# Nanobody variants against a HigA family antidote protein

An aspartate on a helix of the target lay at the centre of this binding site, where CDR1 and CDR2 of the starting nanobody (VHH) both met it. The target was an addiction module antidote protein of the HigA family from Alphaproteobacteria, and the sequence shown may be a single domain of it. All structures and outcomes here were computed, and none rests on a binding measurement.

Target sequence: MARSTAAVGPRDWLPNPTPADILLEDFLKPIGMSQTALAKAIGLPPRRINEIVRGKRAVSADIDLRLGRYWRLSDGFWLGLQNSYDLME

Starting nanobody: QVQLVESGGALVQPGGSLRLSCAASGFTTNAIAVRWYRQAPGKEREWVAGINFFLGYKSYEDSVEGRFTISRDDARNTVYLQMNSLKPEDTAVYYCTKIVWDSSRGRSYSYWGQGTQVTVSS

This is the structural model for those sequences.
Amino acid sequence: MARSTAAVGPRDWLPNPTPADILLEDFLKPIGMSQTALAKAIGLPPRRINEIVRGKRAVSADIDLRLGRYWRLSDGFWLGLQNSYDLME
Amino acid sequence: QVQLVESGGALVQPGGSLRLSCAASGFTTNAIAVRWYRQAPGKEREWVAGINFFLGYKSYEDSVEGRFTISRDDARNTVYLQMNSLKPEDTAVYYCTKIVWDSSRGRSYSYWGQGTQVTVSS
Repeated sequence: MARSTAAVGPRDWLPNPTPADILLEDFLKPIGMSQTALAKAIGLPPRRINEIVRGKRAVSADIDLRLGRYWRLSDGFWLGLQNSYDLME
Repeated sequence: QVQLVESGGALVQPGGSLRLSCAASGFTTNAIAVRWYRQAPGKEREWVAGINFFLGYKSYEDSVEGRFTISRDDARNTVYLQMNSLKPEDTAVYYCTKIVWDSSRGRSYSYWGQGTQVTVSS
């Protein structure tokens, strides 16, 4: 992604939604849940969730299923968000 | 084509109230979340409030919690931001964004409107 500083407006500050962005802003923040608490709730080490949030680890099928079961979302929901992020950015 | 229109911005005195609307047309399903942002002149845009469409979770930036309330009316495809006890610091252009799942491409998108001006001054 080429970074531009010339343009100002909604389009320029609305980046492609990432799994991390949606997880943090729309799922965890509203209920005051920490990454550590989420990891514990779905049976993973806190480091695993933190690495996904920081963009250091991709969402795996196993993590997609665990997150989906926790919030009763369809299988592949989080993997679908991963694809939108475009791992080559 | 999806269009978002913010409305309800006005000039009000400190302590006043406004109700902003974020109405969507041309797209009615697969919403993930709606978020409100605001931008004052010369400042970066900041997040204000959000609502998760799957679980109904609502969240607020610390300085507006207790004063602002986000809500939805699914029949009108509209999200509201009720703003009470307005302060001069709330002066900004307010934008809503809607995050949707585009099943045809297996991707999510953010849509946004042109903004509505809120001015709080004596």

Residues are numbered sequentially along each chain, not by an antibody scheme. Each variant carried one new mutation in the nanobody and was compared with the reference, meaning the best design so far, initially the starting sequence.

## A33Y

Ala33 in the nanobody's CDR1 rested against that central aspartate, the target's Asp26. With tyrosine in its place, the variant ranked lower than the reference. No reliable binding arrangement emerged, possibly because a large aromatic ring could not fit where a methyl group had been.

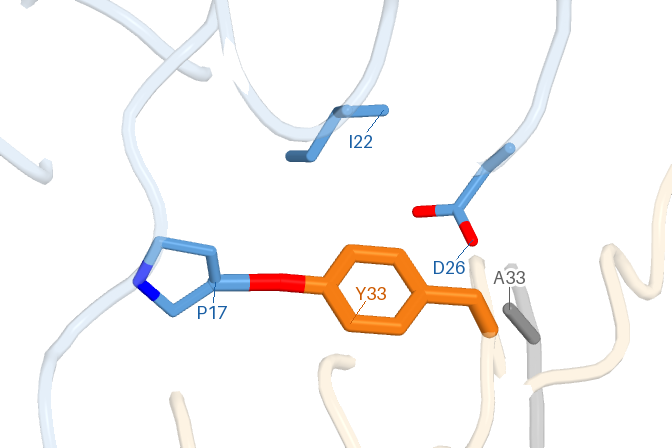
A33Y is shown with the old side chain in gray, the new one in orange, and target residues Pro17, Ile22 and Asp26 in blue. The close-ups each come from a single predicted structure, whose polar contacts are dashed; the discussion ignores those that don't recur across predictions.

## L55A

Leu55 in CDR2 lay against the aromatic rings of the target's Phe27 and Trp71. Shortening it to alanine was predicted to be harmless. Ala55 kept no consistent contact with the target, which suggested that the leucine's hydrophobic packing was dispensable. Like every mutation that merely tied with the reference, it was not carried forward.

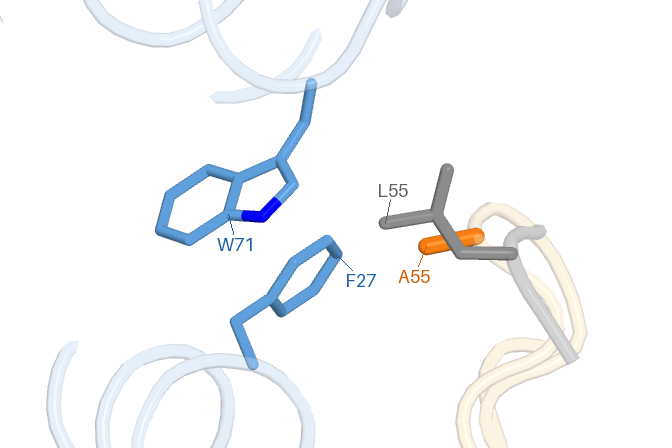
L55A is shown with target residues Phe27 and Trp71.

## I99K

Ile99 in CDR3, which touched the target's Pro17, was changed to lysine. The variant scored below the reference and could not be placed on the target with any certainty. A branched hydrocarbon suits the nonpolar ring of proline, whereas lysine may have brought a charge into a spot where it was poorly solvated.

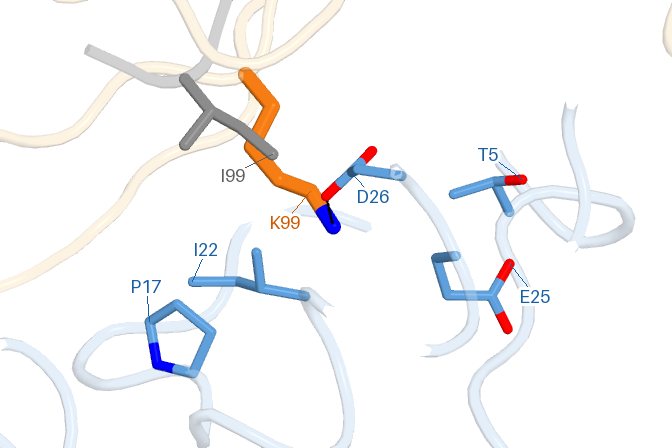
I99K appears with target residues Thr5, Pro17, Ile22, Glu25 and Asp26.

## R35N

Arg35 in CDR1 formed salt bridges with the target's Asp21 and Asp26. Asparagine at this position ranked far worse, and the geometry of the complex was left uncertain. Being short and neutral, asparagine probably could neither span the aspartates nor offset their negative charge.

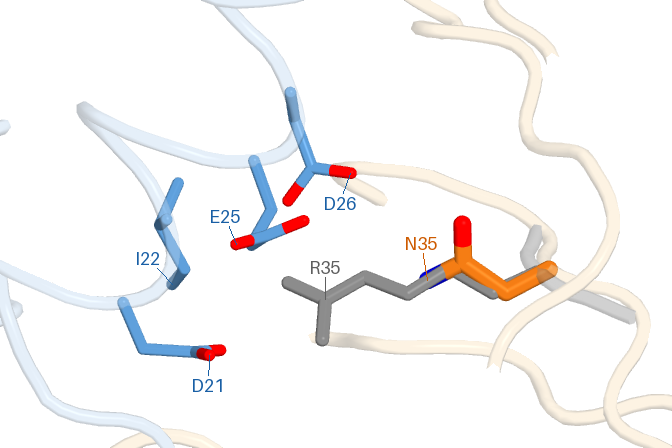
R35N is overlaid on the reference pose, with target residues Asp21, Ile22, Glu25 and Asp26.

## R35H

The same Arg35, paired with the target's Asp21 and Asp26, was replaced by histidine. This mutation was predicted to be harmful, and it yielded no dependable model of the complex. Histidine is shorter than arginine and mostly uncharged near neutral pH, so it was likely a poor partner for the acidic patch.

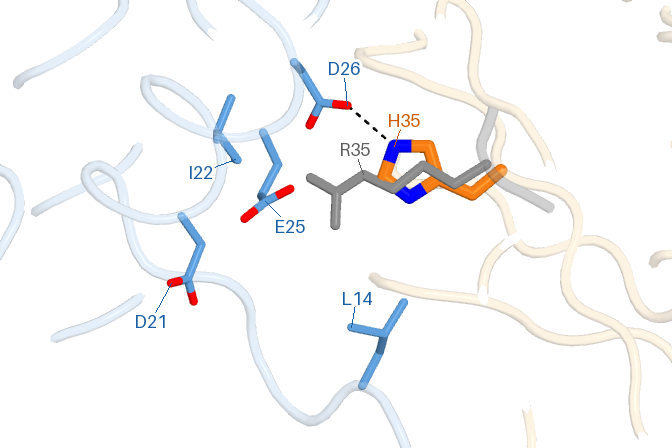
R35H is shown among target residues Leu14, Asp21, Ile22, Glu25 and Asp26.

## Y57V

Tyr57 in CDR2 covered the target's Phe27, Pro30 and Ile31 and made a hydrogen bond to its Trp71. The valine variant ranked about level with the reference.

Val57 retained the contacts with Pro30 and Ile31 but lost those with Phe27 and Trp71. Elsewhere, the nanobody's Ile99 came to touch the target's Ile22. Either a small hydrophobic side chain was enough here, or the added contact offset the loss.

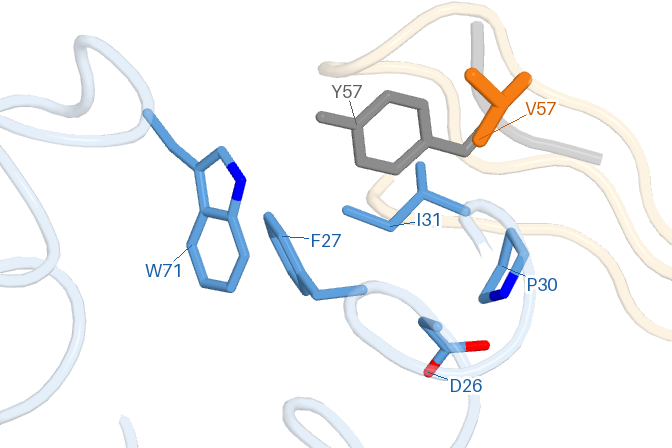
Y57V appears with target residues Asp26, Phe27, Pro30, Ile31 and Trp71.

## N52F

Asn52 in CDR2 sat against the target's Asp26 and was hydrogen-bonded to its backbone. With phenylalanine here, the variant scored far below the reference. Its position on the target was unresolved. Phenylalanine has no polar side-chain group to replace that bond, and its ring may also have crowded the target's helix.

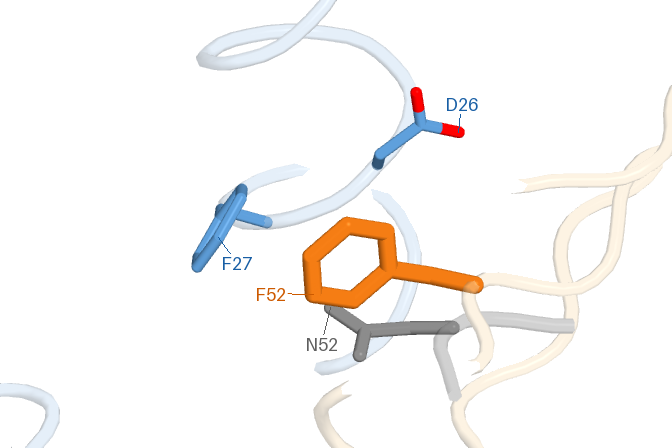
N52F is shown with target residues Asp26 and Phe27.

## L55R

Arginine was substituted for Leu55, the CDR2 residue beside the target's Phe27 and Trp71. The ranking stayed about the same. Arg55 only grazed the target's Trp71 and Arg72, while the nanobody's Phe54 gained a contact with the target's Phe27. Tolerance of both alanine and arginine suggested a partly exposed position, from which a flexible charged side chain could turn toward water.

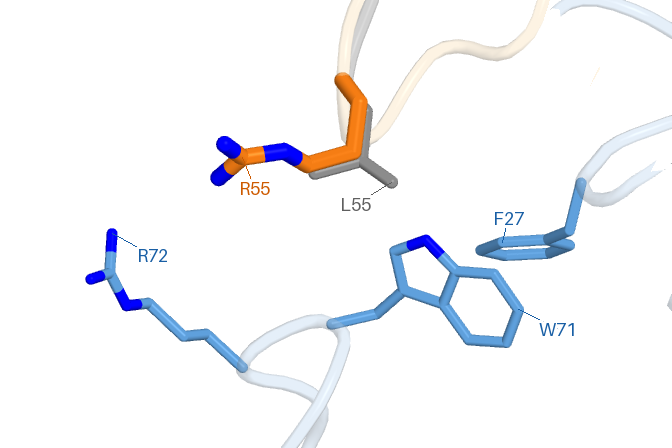
L55R appears with target residues Phe27, Trp71 and Arg72.

## N52H

Histidine took the place of Asn52, the CDR2 residue bonded to the backbone of the target's Asp26. The mutation was predicted to be very harmful, and no well-defined complex resulted. Histidine can form hydrogen bonds, so polarity alone was apparently insufficient. Together with N52F, this pointed to a need for the compact shape and bonding geometry of the asparagine amide.

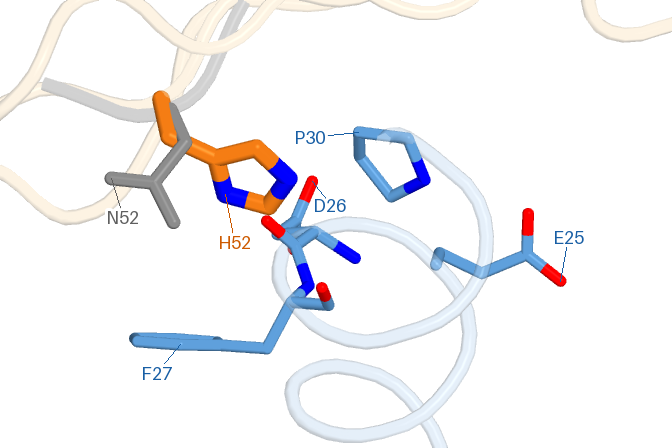
N52H is overlaid on the reference pose, with target residues Glu25, Asp26, Phe27 and Pro30.

## F54I

Phe54 in CDR2 leaned on a hydrophobic patch formed by the target's Leu73 and Phe77. The isoleucine variant ranked higher and became the reference, so F54I was carried forward.

Ile54 kept the contact with Phe77 but no longer reached Leu73, and the contacts alone did not explain the gain. One possibility is that the smaller, branched side chain fitted more easily against Phe77 while keeping the patch nonpolar.

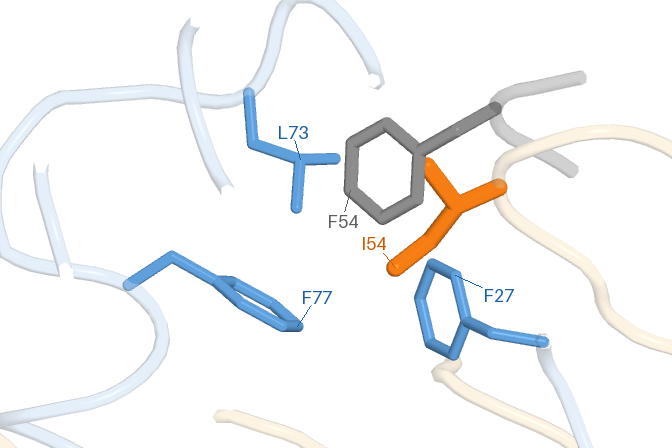
F54I is shown with target residues Phe27, Leu73 and Phe77.

## L55F

Next to the new Ile54, the nanobody's Leu55 still touched the target's Phe27 and Trp71. Changing it to phenylalanine gave a variant that ranked worse than the reference.

Phe55 met the same target residues, leaving no obvious cause among the contacts. Alanine and arginine had been tolerated, although beside Phe54, so a broad, rigid ring may have been harder to accommodate than a small or flexible side chain.

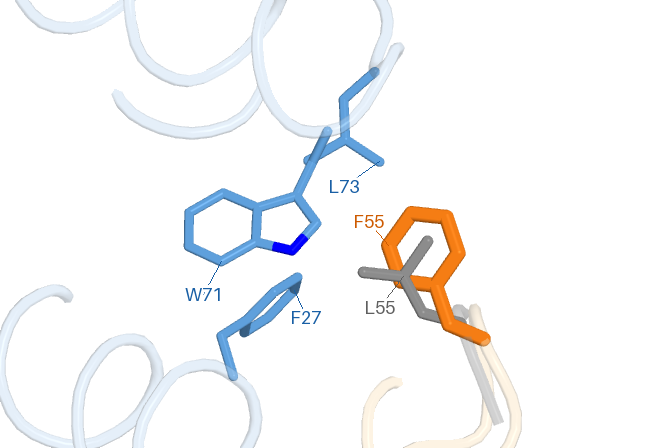
L55F appears with target residues Phe27, Trp71 and Leu73.

## G106N

Gly106 in CDR3 made only glancing contact with the target's Gly80 and Ser84. Asparagine here scored on a par with the reference. Asn106 formed no lasting contact with the target, so its side chain probably faced solvent and contributed little.

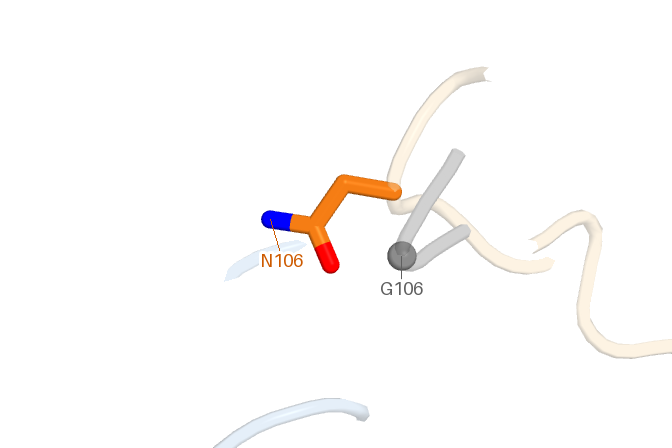
G106N is shown alone, as no target residue was close enough to be drawn.

## A33N

Ala33 in CDR1, adjacent to the target's Asp26, was mutated to asparagine. The change was predicted to be neutral.

Asn33 stayed against Asp26 and added a hydrogen bond to it, and the nanobody shifted on the target. The new bond may have only repaid the cost of that shift and of stripping water from the amide. Set beside A33Y, the result suggested room for a modest side chain but not for a large ring.

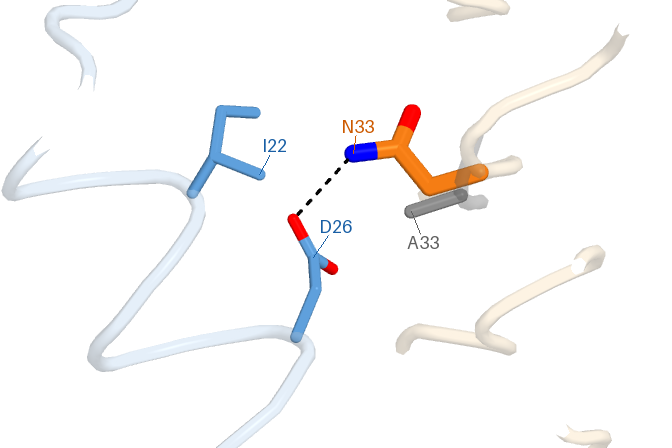
A33N appears with target residues Ile22 and Asp26.

## R35W

Tryptophan replaced Arg35, the CDR1 partner in the salt bridges to the target's Asp21 and Asp26. This variant ranked far lower than the reference, with no trustworthy placement on the target. An indole ring supplies bulk but no positive charge. Asparagine, histidine and tryptophan had all lost ground despite their different sizes, making the loss of arginine's charge and reach the likeliest common cause.

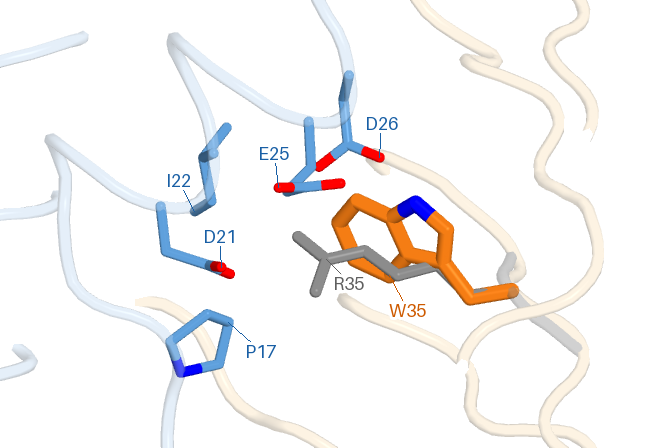
R35W is overlaid on the reference pose, with target residues Pro17, Asp21, Ile22, Glu25 and Asp26.

## W101Y

Trp101 in CDR3 lay across Gly80 and Leu81 on a helix of the target. The tyrosine variant scored about the same as the reference. Tyr101 touched Gly80 but not Leu81, and the nanobody's framework residue Tyr95 picked up a contact with the target's Trp13, as seen in the starting design. A smaller aromatic ring seemed adequate to cover the shallow surface at the glycine.

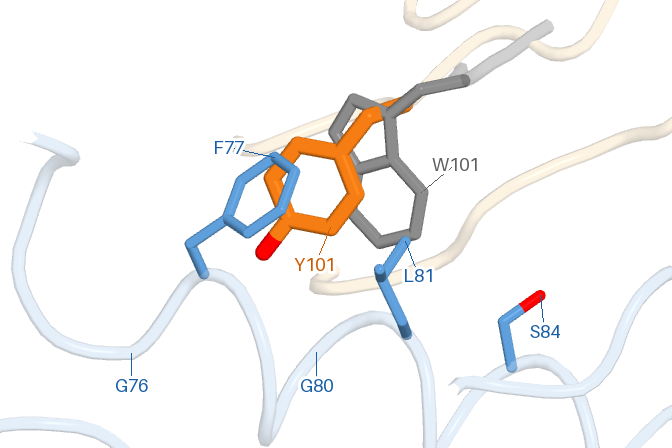
W101Y is shown with target residues Gly76, Phe77, Gly80, Leu81 and Ser84.

## S108W

Ser108 in CDR3 made a hydrogen bond through its backbone to the target's Ser84. Tryptophan here was predicted to be helpful, and the variant became the reference.

Trp108 preserved the backbone bond and settled against the target's Leu81 and Ser84. The nanobody also shifted, bringing its Arg107 against the target's Leu87 and Met88, and its Tyr109 against Met88. Its Trp101 lost contact with the target's Gly80. The gain probably reflected broader coverage of this largely nonpolar helix face, although the indole's own contribution could not be separated from that of the shift.

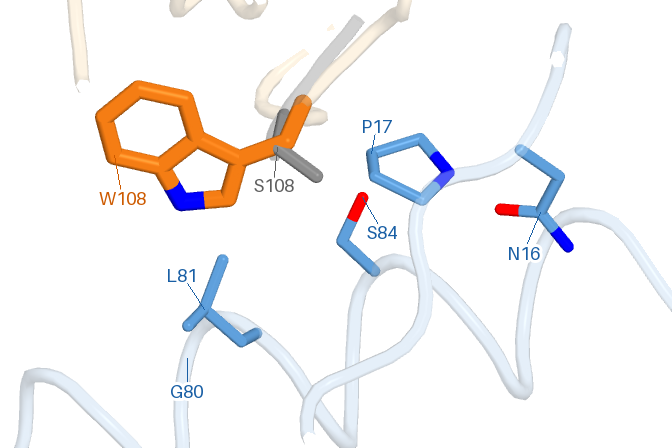
S108W appears with target residues Asn16, Pro17, Gly80, Leu81 and Ser84.

## The final design

The best design overall combined F54I and S108W. It ranked far higher than the starting nanobody, though its interface was predicted with only moderate certainty.

Final nanobody: QVQLVESGGALVQPGGSLRLSCAASGFTTNAIAVRWYRQAPGKEREWVAGINFILGYKSYEDSVEGRFTISRDDARNTVYLQMNSLKPEDTAVYYCTKIVWDSSRGRWYSYWGQGTQVTVSS

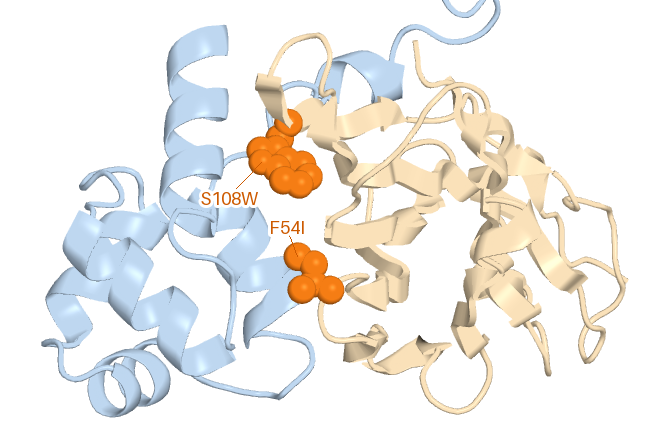
The whole final complex is shown with the target in pale blue, the nanobody in pale orange, and the side chains that differ from the start as orange spheres.

## What the target wanted from a binder

At the polar centre of the site, the predictions favored a long, positively charged arginine at nanobody position 35, facing the target's Asp21 and Asp26. They also favored a compact asparagine at position 52, bonded to the backbone of Asp26. Every replacement tried at these positions ranked lower, usually by a wide margin. Nearby, position 33 suited a small residue, either alanine or asparagine.

Around this centre, the predictions favored well-fitted hydrophobic side chains: the nanobody's Ile99 against the target's Pro17 and Ile22, its Ile54 against the target's Phe77, and its Trp108 against the target's Leu81 and Ser84. Nanobody positions 55, 57, 101 and 106 were more forgiving, and each could individually give up some contact with little change in rank.

The choices to avoid, according to the predictions, were an uncharged residue at nanobody position 35, a ring at 52, lysine at 99, and a large aromatic side chain at 33 or 55.